Mutating an antibody Fv against Roseburia acylphosphatase

The starting design was an antibody Fv modelled across two helices of acylphosphatase from Roseburia, reaching onto a neighboring loop and strand. Nothing was tested at the bench, so all structures and changes in binding described here are computed.

Target sequence: MSENRKIRVFYQFNGYVQGVGFRYRMSHLAGYFGVTGWVRNEYDGSVQAELQGLPEEIDMIIQRLCQDRYIEICSMDRKELPLDETERGFHVKY

Starting design: VH: EVQLVESGGGLIQPGGSLRLSCVVSGFTLSIALMSWIRQAPGKGLEWVSVIFGADIARYADSVKGRFTISRDSSQNTLYLQMNSLRAEDTAVYYCARLKAGFNAWGQGTLVTVSS VL: DIQMTQSPSPLSASVGDRVTITCQASQDILEELNWYQQKPGKAPKLLIHDATSLNAGVPSRFSGSGSGTDFTFTISSLQPEDIATYYCQQDIRFPLTFGGGTKVEIK

Predicted starting complex, target first:
């Protein structure tokens, strides 16, 4: 019970990650799990996101994106962040 | 062409340790999602572990704390370190690549845990 | 953990028959379900991913349908080379879990 604490993580995804349904798929999975945060396309072609929720559910979202037929993640950077206890929902940012 | 070749299986006593290897080719191991999946004789398939991203690892509860998945991308090799082996760990162990399902499998290596 | 329940098991059918295997998840898994074929002494082979998508090189007589908790795998006209055990598998939550398998035999 004490092992199921929420975390917040930042991710940057590099590769063929724009124009392939990345943001929609992440948003759909986040809604399924109740993970909060945001996802955004960057000018350099990367995708950035912050995800807040149970570690295993966040990892499942990342794993599902990594295994997708059309998304090609070549590298990713991960950084743990402080929680935002006021955050609600998962949003696509522009 | 994607190839996966497991090795390191054998006969071991309960409480012993064994390290399985999976040599891969045809894709970049460092960015791949890799799993170990096992099958006890005459039984179904059981997922054991996955490694992905910046070496994030997840395990089935039955092996958590005893097994460790790792990889050495310079050697194109995935590993499964198995400690504190039990009779119920007896199985053929497959390495597999996860990309739109488990789309590539090795031929398996047999681990027998018996007195 | 998400339990995956397959039926029937085993299954006997004649060449040319339509074969249907069902897979039930203990909770909603969206469309995150895969189907595998395993022949004796061989590694499993992916047939269908994401409930309905045929893997490359898989004959069109194989198909899948369903979403949520109820999934169906169909062989439209059973061939002799389809004698195998078929497994479903979910990948929405850790631990990833397989069904118990359905052994398909020829009468």
């Amino acid at each position: 019970m004490s092992e199921n604490r929420k975390i917040r993580v930042f991710y940057q995804f590099n590769g063929y990650v724009q124009g392939v349904g990345f943001r929609y798929r992440m948003s759909h999975l986040a809604g399924y799990f109740g993970v909060t945060g945001w996802v955004r396309n960057e000018y350099d072609g990367s995708v950035q996101a912050e995800l807040q929720g149970l570690p295993e559910e966040i990892d499942m979202i990342i794993q599902r994106l990594c295994q997708d037929r059309y998304i090609e993640i070549c590298s990713m950077d991960r950084k743990e962040l402080p929680l935002d206890e006021t955050e609600r929902g998962f949003h696509v940012k522009y | 062409e994607v190839q996966l070749v497991e090795s390191g299986g054998g006969l071991i006593q309960p409480g012993g340790s064994l390290r399985l290897s999976c040599v891969v080719s045809g894709f970049t191991l460092s960015i791949a999602l890799m799993s170990w999946i096992r099958q006890a004789p005459g039984k179904g398939l059981e997922w054991v572990s996955v490694i992905f991203g910046a070496d994030i690892a997840r395990y089935a509860d039955s092996v958590k704390g005893r097994f460790t998945i790792s990889r050495d991308s310079s050697q194109n090799t995935l590993y499964l370190q198995m400690n504190s082996l039990r009779a119920e760990d007896t199985a053929v162990y497959y390495c597999a690549r996860l990309k739109a399902g488990f789309n590539a499998w090795g031929q398996g290596t047999l681990v027998t845990v018996s007195s | 953990d998400i339990q995956m329940t397959q039926s029937p098991s085993p299954l006997s059918a004649s060449v040319g028959d339509r074969v249907t295997i069902t897979c039930q998840a203990s909770q909603d898994i969206l469309e995150e379900l895969n189907w595998y074929q395993q022949k004796p002494g061989k590694a499993p082979k992916l047939l269908i991913h994401d409930a309905t998508s045929l893997n490359a090189g898989v004959p069109s007589r194989f198909s899948g349908s369903g979403s949520g908790t109820d999934f169906t795998f169909t062989i439209s006209s059973l061939q002799p080379e389809d004698i195998a055990t078929y497994y479903c598998q979910q990948d929405i939550r850790f631990p990833l879990t397989f069904g118990g398998g359905t052994k398909v035999e020829i009468k």

Numbering runs sequentially along each chain. Binder residues are marked VH or VL, and unmarked residues belong to the target.

Both chains gripped the helix running from Pro55 to Gln67. VH Leu33 and VH Phe52 flanked Gln63, VL Phe94 lay against Met60, and VL Glu32, VL Asp50 and VL Asp91 formed salt bridges with Arg64. CDR-H3 held Gln67 and the following loop, while CDR-L1 and CDR-L3 covered Tyr32 and Phe33 on the other helix. In each round, mutations were made in the incumbent, the best design so far, and judged against it.

1. VH I56T left the ranking essentially unchanged and was not kept. The isoleucine in CDR-H2 had rested against Asp59, which the smaller, polar threonine only grazed. That contact apparently contributed little.

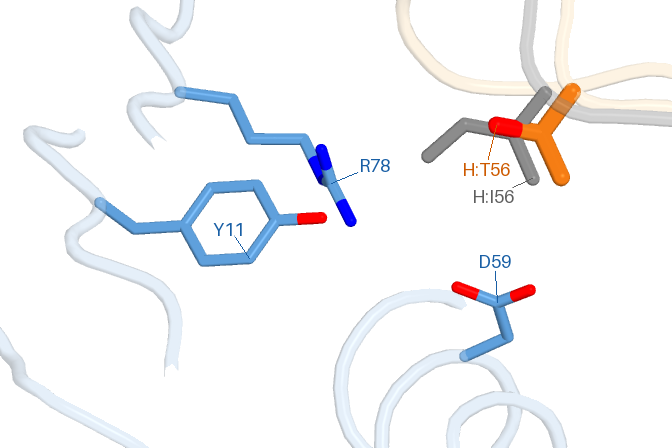
VH I56T near Tyr11, Asp59 and Arg78, with the old side chain in gray, the new one in orange and target residues in blue. Dashes in these pictures mark polar contacts in a single prediction; the description keeps to bonds found in a majority of the models.

2. VH R58Y, VH L98I and VL E32F together ranked higher and gave a new incumbent. VH Tyr58 replaced a salt bridge to Asp59 with a hydrogen bond and lay along both Glu56 and Asp59. VH Ile98 met Gln67 as the leucine had. VL Phe32 gave up the salt bridge to Arg64 but stayed against that residue and reached Leu29, while VL Leu30 gained contact with His28. Exposed salt bridges often yield little once the cost of shedding water is paid, so trading them for aromatic surface may have helped, but no single mutation could be credited.

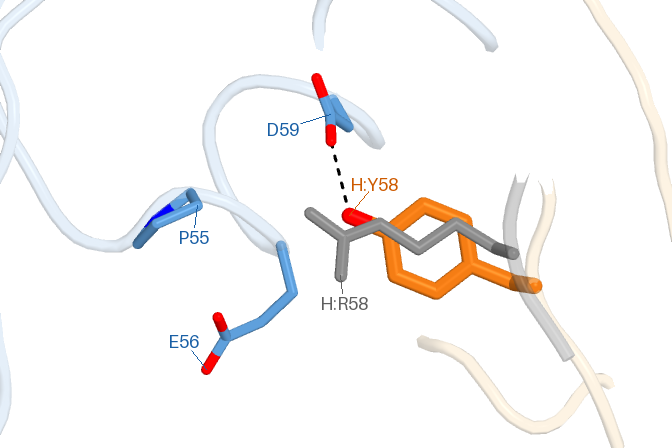
VH R58Y with Pro55, Glu56 and Asp59 of the target.

3. VH A54L was predicted to strengthen binding and was carried forward. The alanine in CDR-H2 had made no consistent contact, whereas leucine reached Met76 and Arg78 on the target's strand. A backbone hydrogen bond also appeared between VL Asp91 and Arg64. The likely source of the gain was the added nonpolar contact, since methionine and the hydrocarbon stem of arginine both make good partners for leucine.

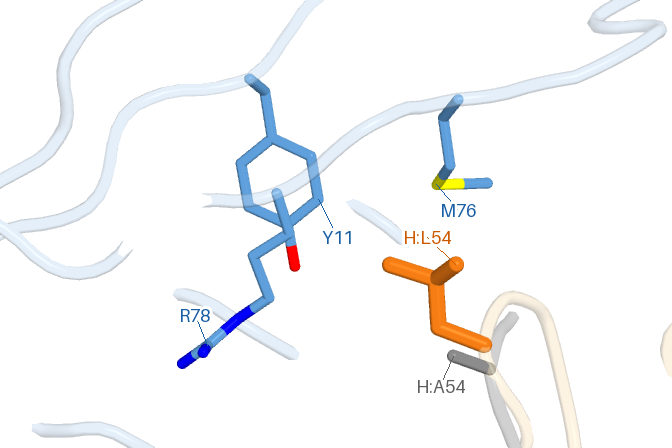
VH A54L with Tyr11, Met76 and Arg78 of the target.

4. With VH I56H, VH A100Y and VL E31T, predicted affinity decreased, and the incumbent stood. VH His56 added a hydrogen bond to Asp59, VH Tyr100 lay against Gln67 and still bonded to its backbone, and VL Thr31 lost the glutamate's marginal contact with His28. Elsewhere, VH Leu33 parted from Cys66 and Gln67, and VH Leu54 from Met76. A bulky ring in CDR-H3 may have shifted VH away from these partners, although the mutations were not separated.

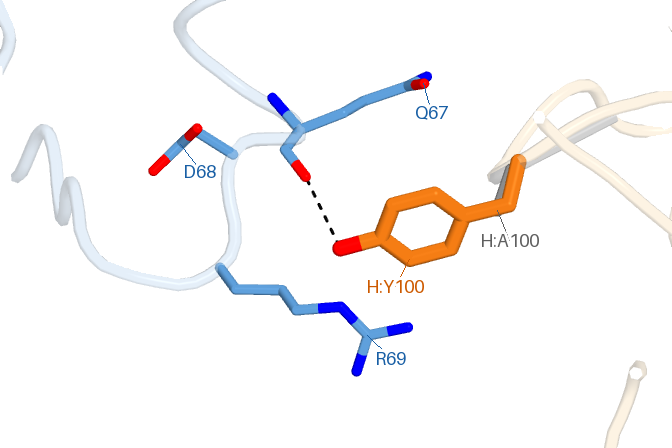
VH A100Y with Gln67, Asp68 and Arg69, the old binder superimposed on the new pose.

5. VL H49L made no appreciable difference to the ranking and was set aside. Histidine and leucine at this framework position both only brushed Arg69. New contacts of VH Ala100 with Arg69 and VL Phe94 with Asp59 brought no evident benefit.

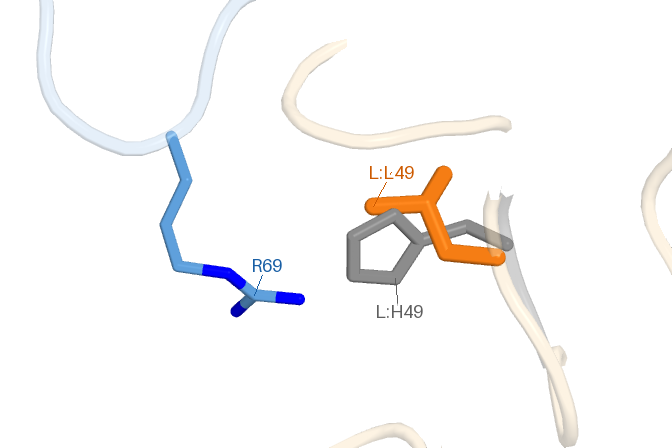
VL H49L beside Arg69 of the target.

6. The calculation favored VH L33V with VL F94Y, and this pair entered the incumbent. The smaller valine in CDR-H1 preserved contact with Gln63, Cys66 and Gln67. In CDR-L3, tyrosine kept the phenylalanine's contact with Met60, extended to Glu56 and Gln63, and hydrogen-bonded to Gln63. Nearby, VH Phe52 gained Ile62, VH Lys99 shifted from Gln67 toward Asp68 and Arg69, VH Gly101 lost its bond to Gln67, and VL Ile92 left Arg64. A hydroxyl suits the polar side chains surrounding Met60, and valine may have let the helix settle more comfortably, but their shares were unresolved.

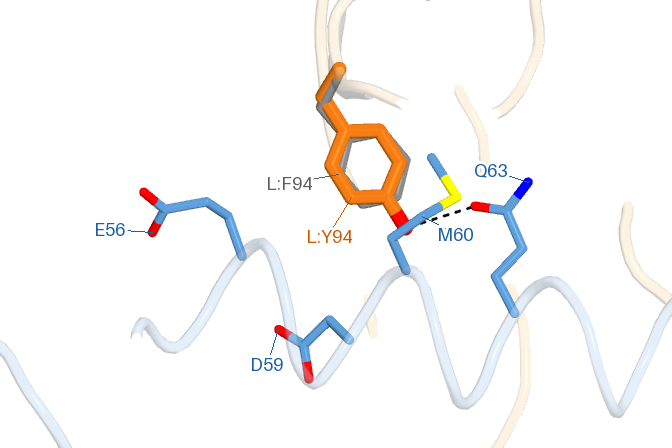
VL F94Y with Glu56, Asp59, Met60 and Gln63 of the target.

7. VL F32Y ranked level with the incumbent and was not adopted. The ring remained against Leu29 and Arg64 but no longer met His28. The added hydroxyl found no hydrogen-bond partner on the target, which may explain why it offered no advantage.

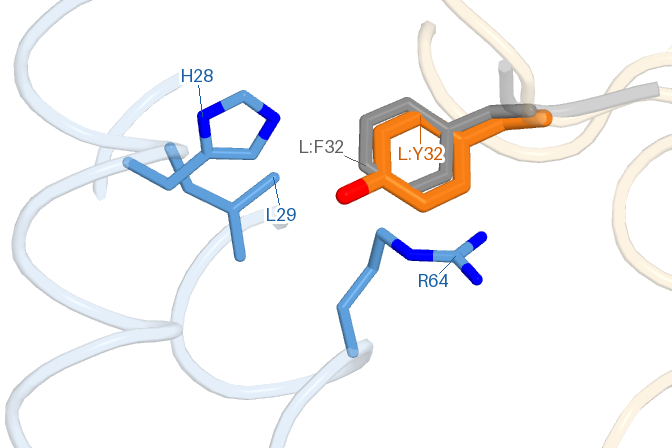
VL F32Y with His28, Leu29 and Arg64 of the target.

8. The combination of VH V33I, VH L54E and VL Y94F ranked lower and was discarded. VH Ile33 touched the same residues as valine. VH Glu54 scarcely reached Met76 or Arg78, forming no salt bridge despite the arginine's opposite charge. VL Phe94 lost the hydrogen bond to Gln63 and the contact with Glu56. Several peripheral shifts of round 6 reversed, and CDR-L1 lost its contacts with His28. The result fitted a preference for leucine at VH 54 and tyrosine at VL 94, without showing which mattered more.

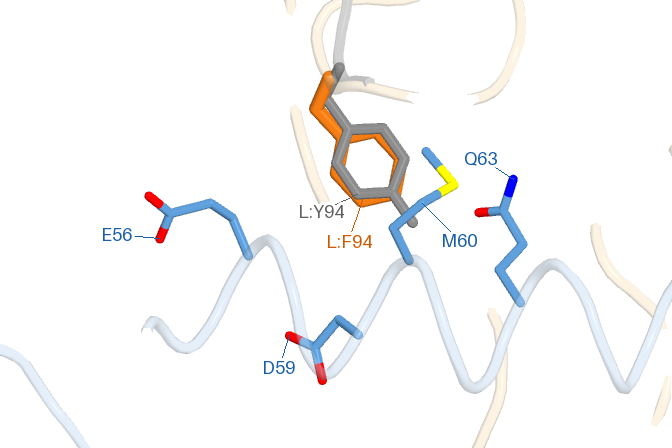
VL Y94F with Glu56, Asp59, Met60 and Gln63 of the target.

9. Predicted affinity held steady with VH Y58R, VL I92L and VL R93H, so none was retained. The restored VH Arg58 formed salt bridges with Asp59 and Glu3. VL Leu92 covered Tyr32 and Phe33 as isoleucine had. VL His93 kept a hydrogen bond to Tyr32 but lost the arginine's contact with Phe33 and salt bridge to Glu57. Gains and losses may have cancelled, but the result cautioned against attributing round 2 to VH Tyr58 alone.

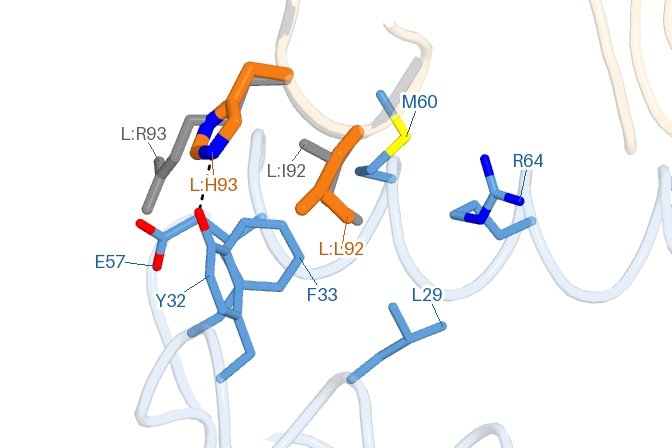
VL I92L and VL R93H with Leu29, Tyr32, Phe33, Glu57, Met60 and Arg64.

10. VH V33Y with VL I92L was strongly disfavored by the calculation and was dropped. VL Leu92 again kept its contacts with Tyr32 and Phe33. VH Tyr33 still met Gln63 and Cys66 but lost Gln67, while VH Phe52 came away from Ile62 and Gln63, and VH Leu54 from Met76. Because VL I92L had been tolerated in round 9, the tyrosine was the likelier cause. Its ring was probably too large for this spot against the helix and pried CDR-H2 off the surface.

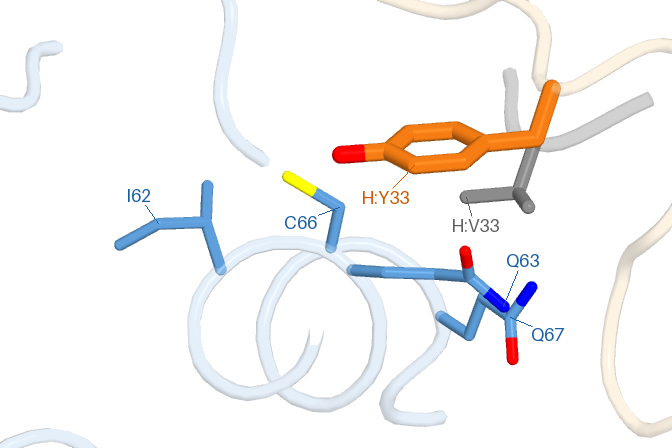
VH V33Y with Ile62, Gln63, Cys66 and Gln67 of the target.

11. VL I29Y had little effect on predicted binding, and the incumbent remained. Both side chains at this CDR-L1 position only skimmed Tyr32, so the extra bulk added little to the interface. VL Ile92 gained contact with Arg64, and VL Arg93 with Tyr32, to no clear advantage.

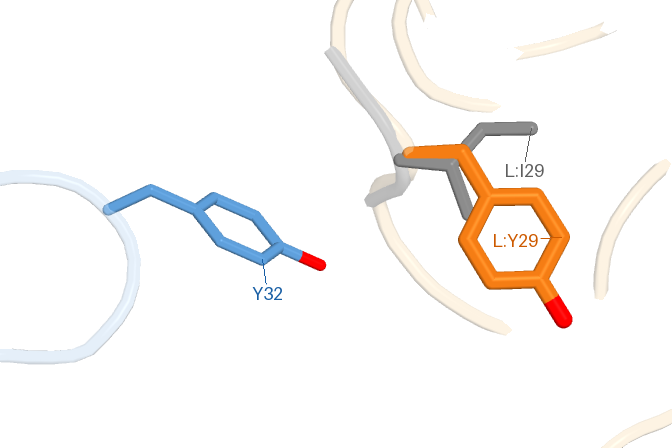
VL I29Y beside Tyr32 of the target.

12. VL F32G and VL D50N together ranked neither higher nor lower and were not taken forward. Glycine gave up the ring's contacts with His28 and Leu29, asparagine gave up a salt bridge, and both were left with only a glancing touch on Arg64. VL Ile92 gained Arg64 but lost Phe33, and the hydrogen bond from VL Glu31 to His28 disappeared. The contacts did not explain why so much loss cost so little, but neither original side chain appeared essential.

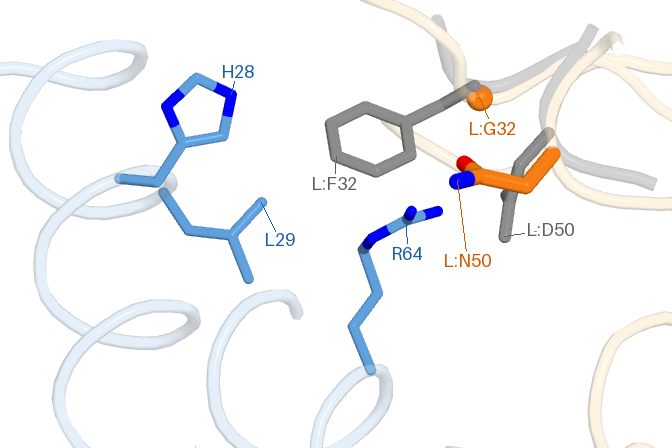
VL F32G and VL D50N with His28, Leu29 and Arg64 of the target.

13. The calculation was likewise indifferent to VL F32D, which was not kept. Aspartate formed a salt bridge with Arg64 while relinquishing His28 and Leu29, and the hydrogen bonds from VL Glu31 to His28 and VL Arg93 to Tyr32 were lost. With aromatic, acidic and glycine variants all ranking alike, VL 32 appeared permissive, and its part in the gain of round 2 was doubtful.

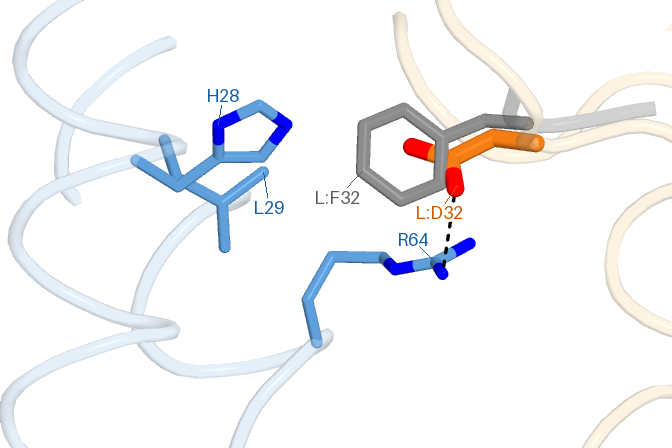
VL F32D with His28, Leu29 and Arg64 of the target.

14. Predicted affinity was much the same after VL D28T, leaving the incumbent in place. This CDR-L1 residue bonded to Tyr32 through its backbone, which threonine could supply as well as aspartate.

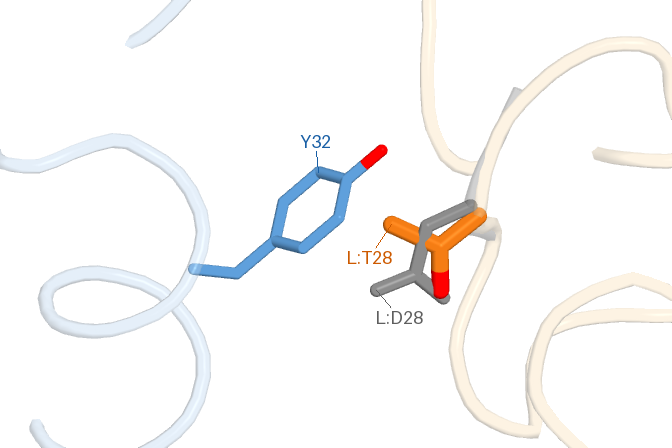
VL D28T beside Tyr32 of the target.

15. VL L30M, VL D91G and VL L96R were jointly predicted to weaken binding and were rejected. VL Met30 touched His28 as well as Tyr32. VL Gly91 retained the backbone hydrogen bond to Arg64 but lost the aspartate's salt bridge to it and hydrogen bond to Gln67. VL Arg96, replacing a leucine that had hardly reached Met60 and Gln63, bonded to Gln63 and Gln67 but placed a positive charge near Arg64. Some CDR-L1 and CDR-L3 contacts with His28 and Tyr32 also went. Removing an acid and adding a base beside Arg64 plausibly outweighed the new bonds, though neither change was tried alone.

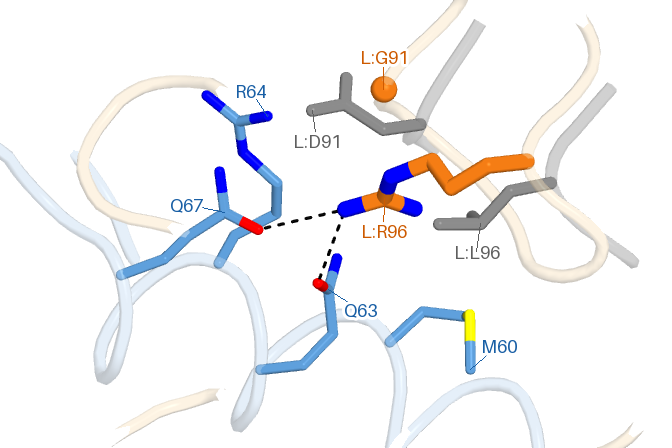
VL D91G and VL L96R with Met60, Gln63, Arg64 and Gln67 of the target.

16. VL D50T ranked on a par with the incumbent and did not replace it. Threonine in CDR-L2 abandoned the salt bridge to Arg64 and had no stable target contact, and VH Lys99 lost some contact with Asp68. As in round 12, this acid seemed dispensable, perhaps because VL Asp91 still paired with Arg64.

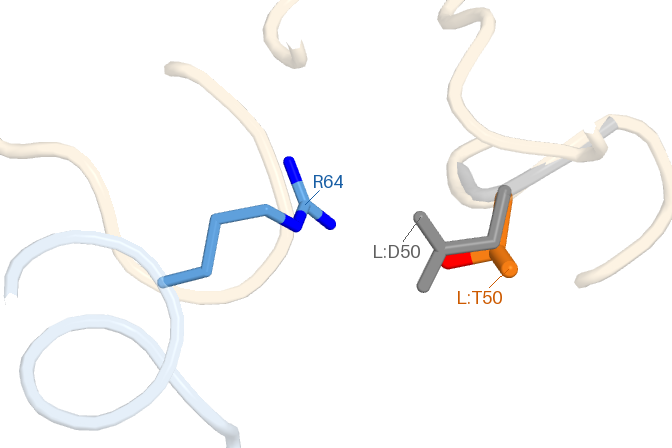
VL D50T beside Arg64 of the target.

The best design overall was that of round 6, carrying VH L33V, A54L, R58Y and L98I with VL E32F and F94Y. It ranked far higher than the start, and its interface was predicted with confidence.

Final design: VH: EVQLVESGGGLIQPGGSLRLSCVVSGFTLSIAVMSWIRQAPGKGLEWVSVIFGLDIAYYADSVKGRFTISRDSSQNTLYLQMNSLRAEDTAVYYCARIKAGFNAWGQGTLVTVSS VL: DIQMTQSPSPLSASVGDRVTITCQASQDILEFLNWYQQKPGKAPKLLIHDATSLNAGVPSRFSGSGSGTDFTFTISSLQPEDIATYYCQQDIRYPLTFGGGTKVEIK

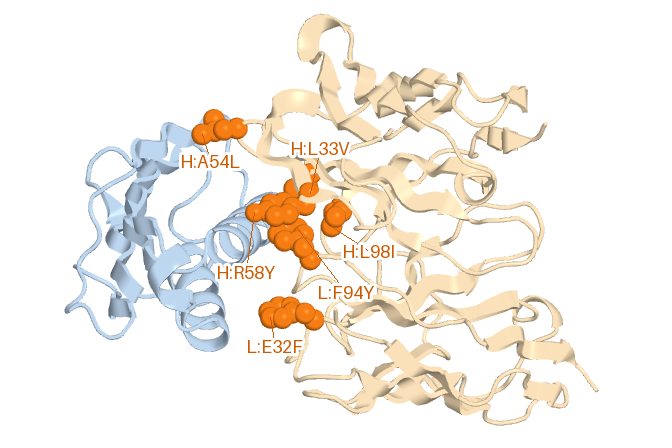
The final complex, with the target in pale blue, the binder in pale orange and side chains that differ from the start as orange spheres.

Taken together, the predictions favored a close fit along the helix from Glu56 to Gln67, extended onto the adjacent strand. The clearest preference was for leucine at VH 54, against Met76 and Arg78. Evidence from combined mutations supported a compact aliphatic residue such as valine at VH 33, and tyrosine at VL 94 to cover Met60 and bond to Gln63. The best design also held Arg64 and Gln67 with VL Asp91, and covered Tyr32 and Phe33 with an aliphatic residue at VL 92. VH Phe52 on the helix and VH Lys99 at Glu72 were never varied, and the value of VH Ile98 was never isolated. VL 28, 29, 32, 49 and 50 and VH 56 tolerated substitution, and VH 58 appeared to accept tyrosine or arginine. The predictions argued most strongly against a large ring at VH 33 and, more tentatively, against bulk at VH 100, an acid at VH 54, or trading VL Asp91 for a positive charge near Arg64.